A glutamate, its negative charge set among valine, alanine and leucine side chains, marks the site considered here: the face of a β-sheet, with its bordering loops, in a lipoprotein from Actinoplanes. The binder is a 66-residue miniprotein. All structures and binding outcomes here are computed predictions, not experimental measurements.

Target sequence, possibly a single domain of the protein: MLVTALAVAGCDGGKDDVETKTIDDAKAVVQARAESVAGQLGGVLTRPSLLDAPCTGRRGESGGDGVYFIQGGYQVALPAAEHVATAARVRDEWKAAGWTITDNRTIGTTAILAATTPDEFKVHLESTVQGSALALLVYSPCYGSPSGGNHAAWQ

Starting binder: MKVVVDGLELKPLDGRRYIARGPDLPDEVDYVFAIAPPDMVPKYANAFFYDKDNNLLEIKRATVIQ

The two are predicted to dock like this:
Amino acid sequence: MLVTALAVAGCDGGKDDVETKTIDDAKAVVQARAESVAGQLGGVLTRPSLLDAPCTGRRGESGGDGVYFIQGGYQVALPAAEHVATAARVRDEWKAAGWTITDNRTIGTTAILAATTPDEFKVHLESTVQGSALALLVYSPCYGSPSGGNHAAWQ
Amino acid sequence: MKVVVDGLELKPLDGRRYIARGPDLPDEVDYVFAIAPPDMVPKYANAFFYDKDNNLLEIKRATVIQ
Repeated sequence: MLVTALAVAGCDGGKDDVETKTIDDAKAVVQARAESVAGQLGGVLTRPSLLDAPCTGRRGESGGDGVYFIQGGYQVALPAAEHVATAARVRDEWKAAGWTITDNRTIGTTAILAATTPDEFKVHLESTVQGSALALLVYSPCYGSPSGGNHAAWQ
Repeated sequence: MKVVVDGLELKPLDGRRYIARGPDLPDEVDYVFAIAPPDMVPKYANAFFYDKDNNLLEIKRATVIQ
């Protein structure tokens, strides 16, 4: 009988340790994260923009063939008068969920809130220029492509 | 630092925000705003395109040039 309780090699982030995920699955995970955040805001996402991009900063210039992340861009309607208070509440909810707050500023009526999740997503909320909405940006961790090297669509 | 989308350089607005207005934009676009990423990959930003009624038309990838 095999005891498998300690088969946990690979805790570090070596060059071959990125999780493998298809681009479509990675986009779905980013979308789900964004929808959860929109729910915290009391709104819905509009105009989702889900773009894959090469990981370049962690693993040299390109991060190797087939190593990518998903960049999600969205807007959530929210009256300008509510931005600062909503960001403060959501910040507290994110902290309670174990997220690390990486930016939290108010500039006039502009709210800025950013965090890194325990599973290494980056999430950024910021008032839009006209102020009738919050921009929501969600960045996935790096993933490996199952096909192993073709990222020509990023070129 | 520059932020470029569709060949158009956006101007600094504040913090990490960049904006362009004016006649170099397509006729249906009133302004473009972008937020440069603080801590992921400095090469890319999200650019938000708005019409004159402040409707969001699309979000596109912008290039961040150091």

The starting binder lays its own strands across the site, with Arg17 facing that glutamate, the target's Glu126. Each mutant adds one substitution to the best design so far and is compared with it. Substitutions always refer to the binder.

The R17V mutant is expected to be a much weaker binder. From the binder's third strand, Arg17 forms a salt bridge with the target's Glu126, hydrogen-bonds to the backbone of Ser127 and lies against Thr110. The valine mutant cannot be placed reliably on the target, perhaps because a short, branched side chain lacks the necessary reach.

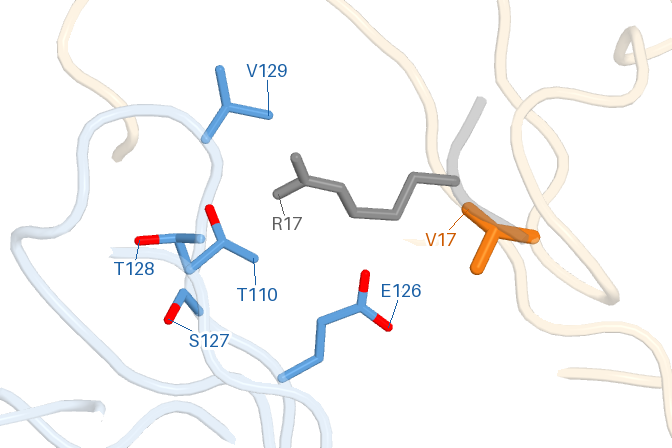
R17V near the target's Thr110, Glu126 and Ser127, with the old side chain gray, the new one orange and target residues blue. Only one of the repeated predictions is pictured each time, with dashes for its possible hydrogen bonds; the discussion ignores those that don't recur across predictions.

R61I ranks worse. Arg61, in the binder's sixth strand, donates a hydrogen bond to the backbone of the target's Asp52. An isoleucine side chain has no donor, which may explain the decline, though the mutant's binding position is too uncertain to confirm this.

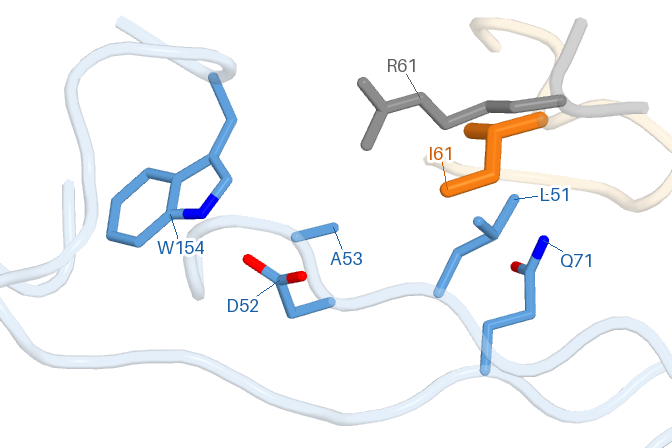
R61I beside the target's Leu51, Asp52 and Gln71.

With F48I, the design becomes a far poorer predicted binder. Phe48, in the fifth strand, covers the target's nonpolar Ala135 and Leu137. The mutant has no dependable modelled complex, but since isoleucine is also hydrophobic, the ring's size and flat shape probably matter.

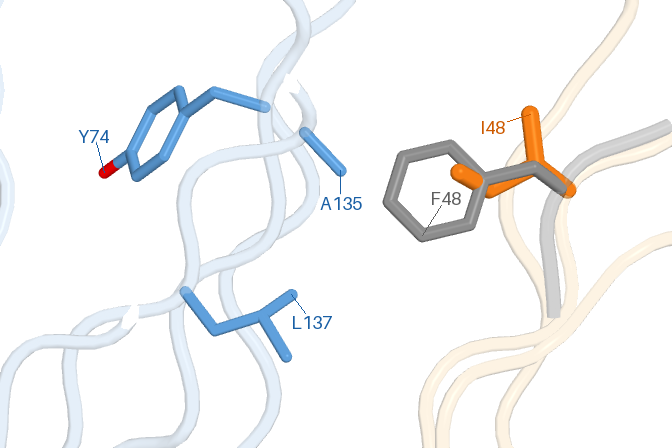
F48I, overlaid on the earlier design's pose, with the target's Tyr74, Ala135 and Leu137.

Y44N also ranks far worse. In the same strand, Tyr44 rests against the target's Ala53 and Pro54, and aromatic rings are good partners for proline. Small, polar asparagine would presumably leave that surface uncovered, although where this mutant sits is unclear.

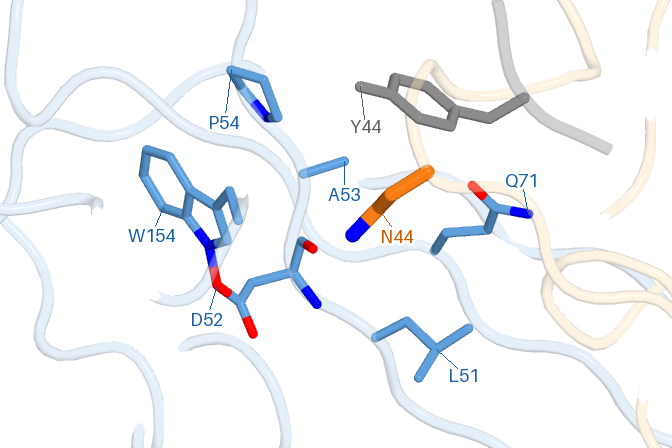
Y44N, overlaid on the earlier design's pose, near the target's Ala53, Pro54 and Gln71.

V41H gives a better predicted binder and becomes the best design so far. Val41, in the loop before the fifth strand, contacts the target's Phe69, whereas histidine only grazes Thr56. Elsewhere, the binder's Phe48 gains the target's Tyr74, while hydrogen bonds to the target's Ser127 and Ser49 disappear. These contacts do not readily explain the improvement.

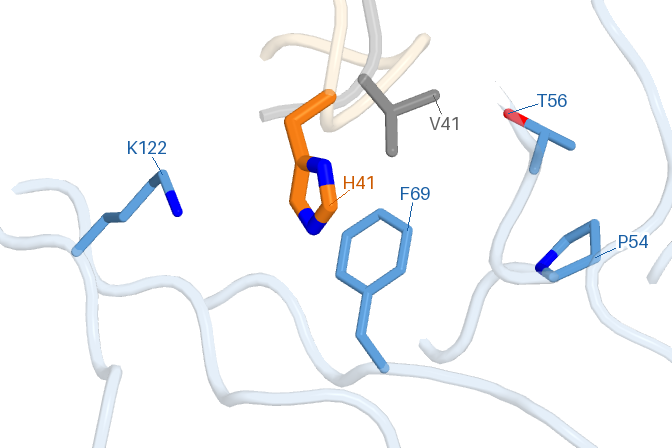
V41H among the target's Pro54, Thr56 and Phe69.

L56Q is expected to bind much more weakly. Leu56, in the loop before the sixth strand, lies against the target's Arg47 and Gln75, and its backbone hydrogen-bonds to Arg47. Glutamine's polar amide may suit that space poorly, but no trustworthy complex emerges to show how.

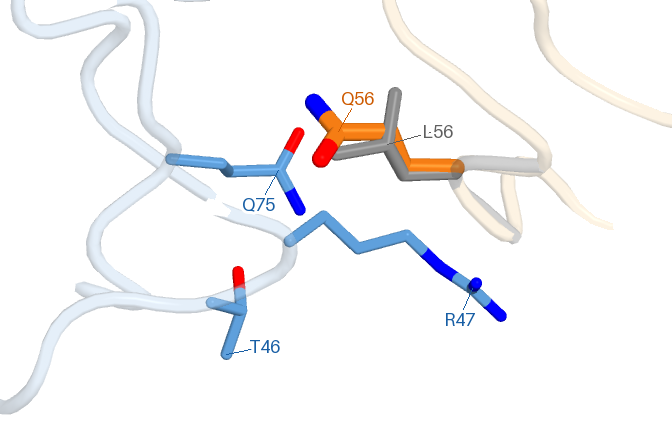
L56Q, overlaid on the earlier design's pose, beside the target's Thr46, Arg47 and Gln75.

The A45F mutant ranks far worse. Alanine and phenylalanine alike only brush the target's Gln71, so the ring adds little. Despite some gains elsewhere, the binder's neighboring Tyr44, Asn46 and Phe48 lose contacts with the target's Ala53, Gln71 and Tyr74, respectively. The extra bulk seems to unsettle the fifth strand.

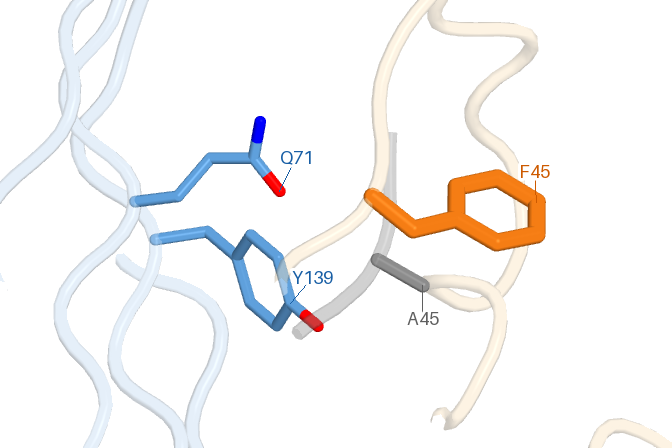
A45F next to the target's Gln71 and Tyr139.

M40I is expected to be a much stronger binder and is carried forward with V41H. In the preceding design, the loop residue Met40 has no consistent partner. Isoleucine nestles against the target's Lys122, Leu137 and Tyr139 and makes a backbone hydrogen bond to Lys122. Its less flexible, hydrophobic side chain may anchor the whole loop: the binder's Pro37 now meets the target's His124, Asp39 bonds to Lys122 through its backbone, and His41 reaches Phe69. Some contacts are lost, including those of the binder's Tyr31 with the target's Val129 and Gln130.

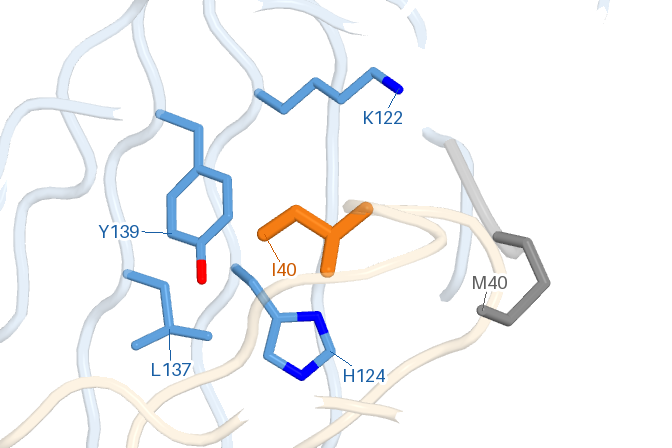
M40I, with the old binder overlaid on the new pose, among the target's Lys122, His124, Leu137 and Tyr139.

D39K is a poorer predicted binder. The backbone hydrogen bond from Asp39 to the target's Lys122 disappears, and lysine finds no lasting partner. In the same loop, Pro37 loses the target's His124 and Ile40 loses Leu137. A positive charge near Lys122 may push the loop away, or aspartate may better support its shape.

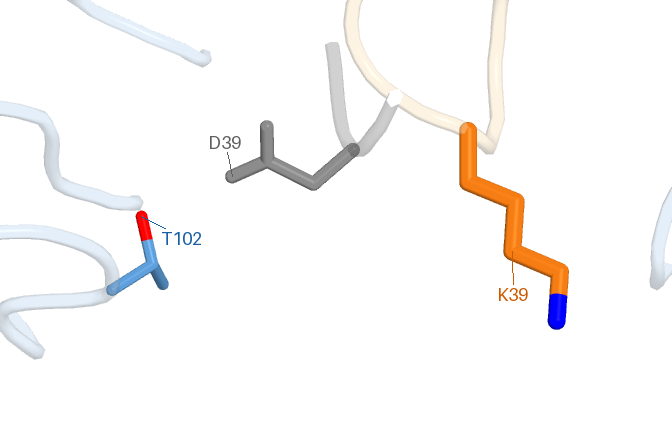
D39K near the target's Thr102.

R16N ranks better and joins the best design so far. The loop residue Arg16 forms a salt bridge with the target's Asp103, but also lies close to the positive Arg105. Neutral asparagine makes only glancing contact with either. Meanwhile, the binder's Arg17 regains its bond to the target's Ser127, and Tyr31 returns to Val129. Relieving the repulsion is apparently worth more than keeping the salt bridge.

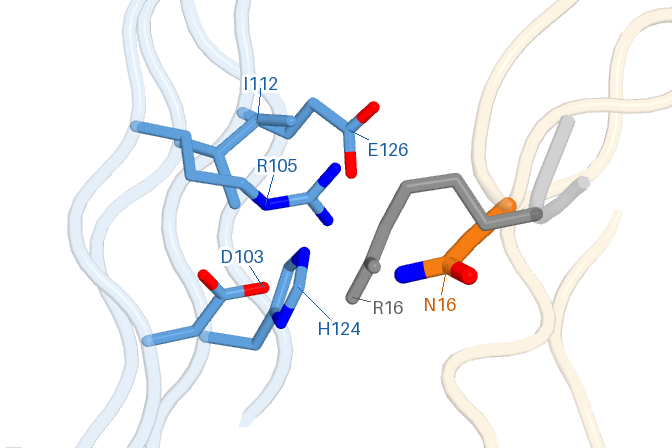
R16N facing the target's Asp103, Arg105 and Glu126.

Y50P is expected to be a far weaker binder. Tyr50, in the fifth strand, hydrogen-bonds to the target's Gln75, while proline merely skims Gln130. Proline also lacks the backbone NH used in strand pairing, and a distorted strand could explain why the binder's Tyr44 loses the target's Pro54 and Gln71.

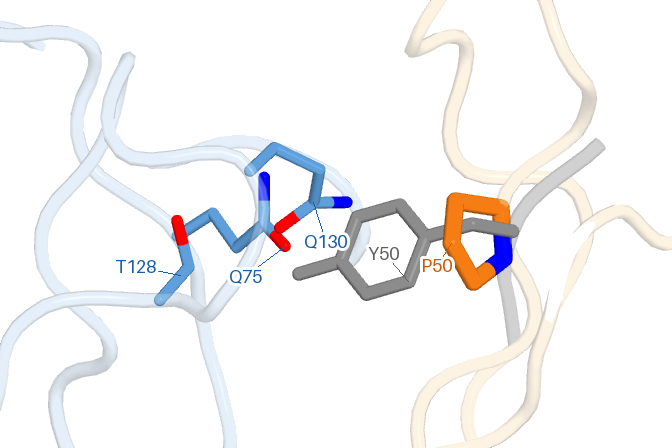
Y50P with the target's Gln75, Thr128 and Gln130.

The I40D mutant ranks worse. Aspartate forms a salt bridge with the target's Lys122, but gives up isoleucine's packing against Lys122, Leu137 and Tyr139. The binder's Pro37 and Asp39 lose their contacts too. Taken with the methionine result, this suggests that the pocket prefers a compact, branched hydrocarbon to either a charge or a flexible chain.

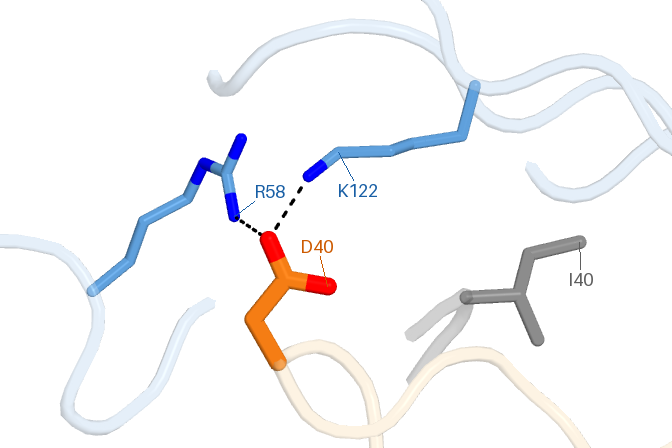
I40D, with the old binder overlaid on the new pose, near the target's Arg58 and Lys122.

L56K ranks about the same, so leucine stays. Lysine keeps contact with the target's Gln75 and adds Thr46, but gives up the packing and backbone hydrogen bond with Arg47. Its long hydrocarbon stem may replace leucine better than glutamine does, though those two mutants were made in different backgrounds.

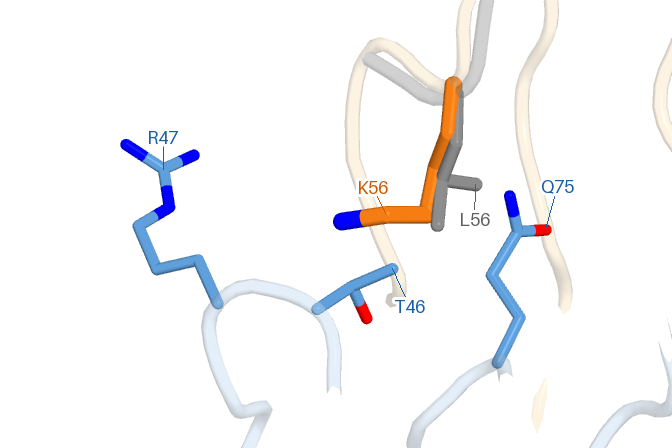
L56K beside the target's Thr46, Arg47 and Gln75.

F48S yields a much poorer predicted binder. Serine abandons the target's Ala135 and Leu137 and scarcely reaches Gln75, while the binder's Asp39, Ile40 and His41 also lose contacts. Both smaller replacements for Phe48, one hydrophobic and one polar, thus point to a need for a broad ring over this patch.

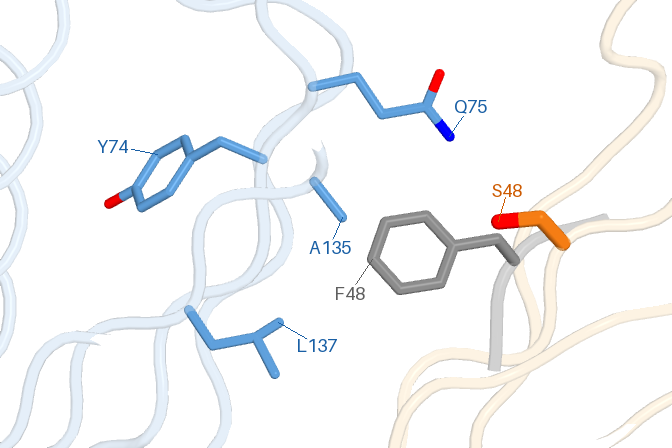
F48S with the target's Tyr74, Gln75, Ala135 and Leu137.

L57E leaves predicted binding essentially unchanged and is not kept. At this sixth-strand position, leucine and glutamate each have only marginal contact with the target's Arg47. An opposite charge nearby produces no salt bridge here.

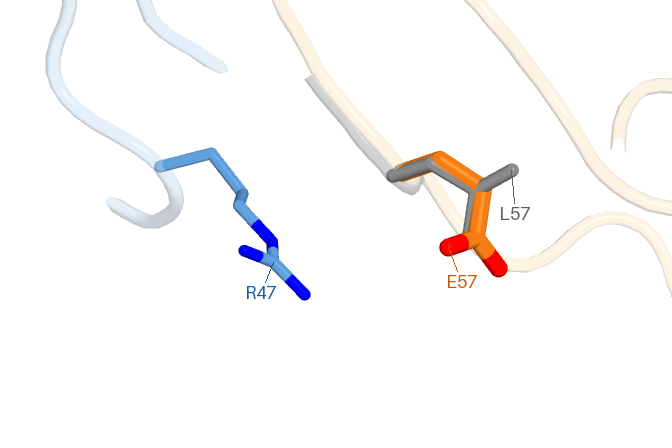
L57E next to the target's Arg47.

R17M ranks roughly level with the best design so far, which keeps its arginine. Methionine loses the salt bridge to the target's Glu126 and the hydrogen bond to Ser127, but lies along Glu126 and Thr128. The binder's Asn16 also picks up a backbone hydrogen bond to Glu126. Set beside valine, tested in the starting design, this suggests that length matters more than charge.

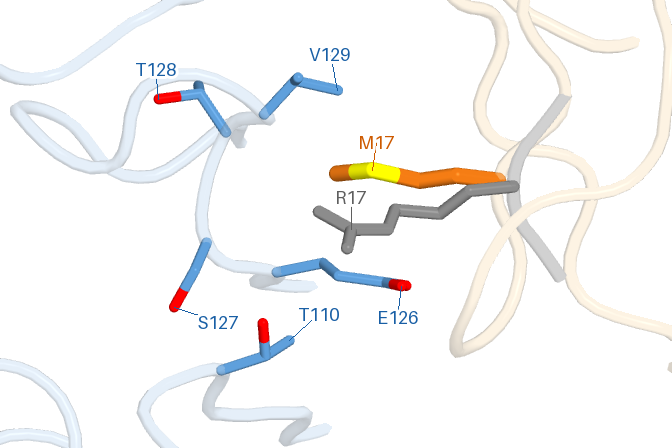
R17M near the target's Glu126, Ser127 and Thr128.

P37R is expected to be a weaker binder. Arginine preserves proline's contact with the target's His124 and adds a hydrogen bond to it. Further along the loop, however, Asp39 loses its bond to the target's Lys122 and Ile40 loses Leu137. Proline's rigidity probably helps hold these neighbors in position.

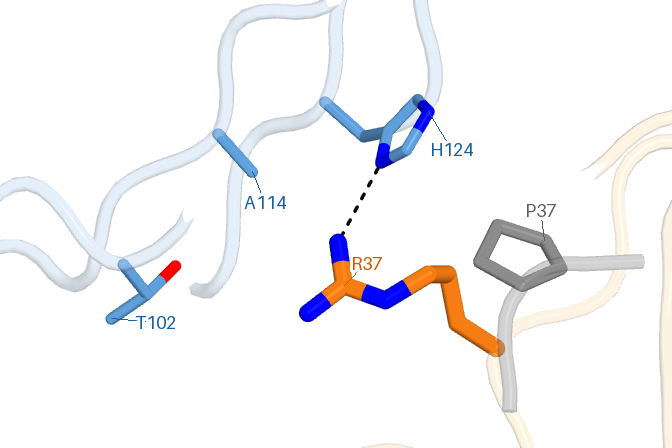
P37R with the target's Thr102, Ala114 and His124.

For I35M, the ranking hardly moves, and isoleucine is retained. Ile35, in the fourth strand, contacts the target's Glu126 and Leu137. Methionine extends this to His124 and Ala135, but the binder's Ile40 slips from the target's Lys122. Either hydrophobic side chain appears adequate, and the wider reach brings no net gain.

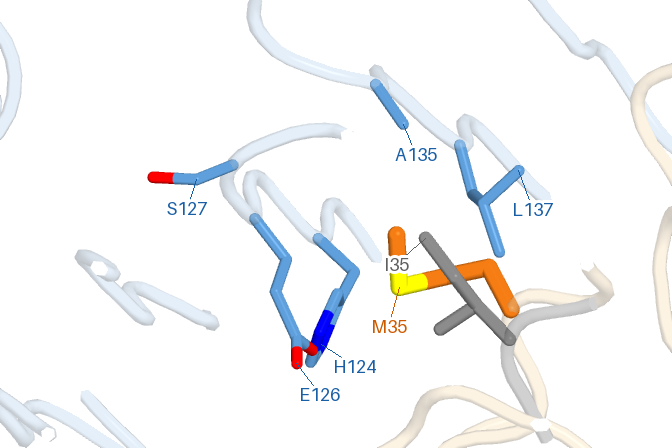
I35M among the target's His124, Glu126, Ala135 and Leu137.

H41V, which restores the original valine, ranks far worse. In the best design so far, His41 lies against the target's Phe69 and Tyr139, whereas valine makes only fleeting contact with Lys122. The binder's Ile40 also loses the target's Leu137, and Tyr44 and Arg61 lose Gln71. Histidine is favored in both comparisons at this position, and here its ring plausibly complements the target's aromatic pair.

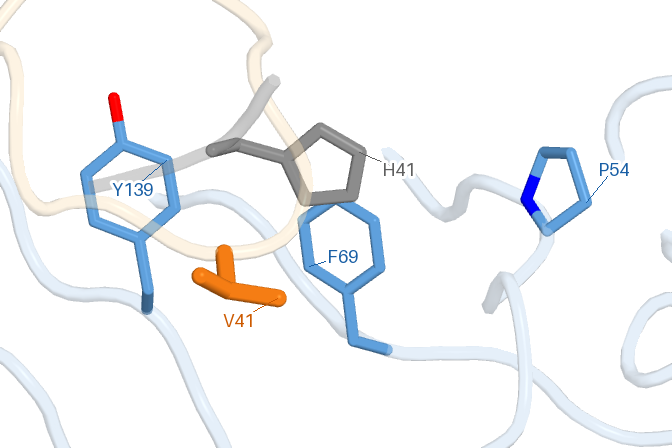
H41V beside the target's Pro54, Phe69 and Tyr139.

The best design overall is R16N+M40I+V41H. It is expected to be a much stronger binder than the starting design, and its interface is modelled with confidence.

Final binder: MKVVVDGLELKPLDGNRYIARGPDLPDEVDYVFAIAPPDIHPKYANAFFYDKDNNLLEIKRATVIQ

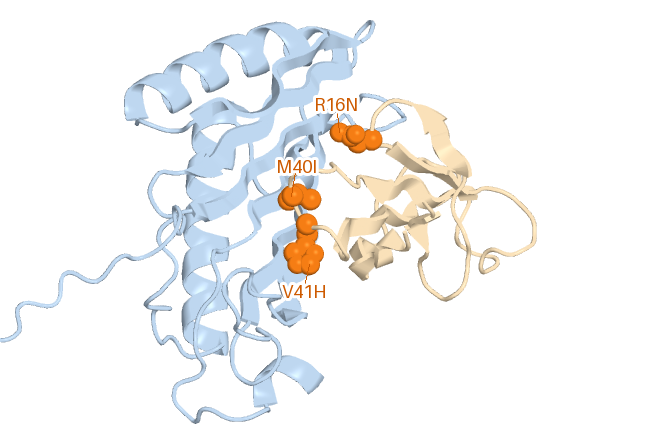
The whole final complex, with the target pale blue, the binder pale orange and the side chains that differ from the start as orange spheres.

For this target, the predictions favor nonpolar and aromatic coverage of the sheet. The binder's Phe48 covers the target's Ala135 and Leu137, and its Tyr44 covers Ala53 and Pro54. In the binder's loop, a branched hydrophobic residue at 40 fits against the target's Lys122, Leu137 and Tyr139, while histidine at 41 meets Phe69 and Tyr139, with Pro37 and Asp39 apparently supporting both. Around this core, the predictions prefer tyrosine at binder position 50 for the target's Gln75, arginine at 61 for the Asp52 backbone, and neutral asparagine at 16 near Arg105. There is latitude at 17 (long, as in arginine or methionine), 35 (isoleucine or methionine), 56 (leucine or lysine) and 57 (leucine or glutamate).

The predictions disfavor shrinking the aromatic side chains at 44 and 48, adding bulk at 45, and placing valine at 17 or 41, lysine at 39, proline at 50 or glutamine at 56. They also caution against adding a salt bridge or hydrogen bond at the expense of the loop's packing against the target.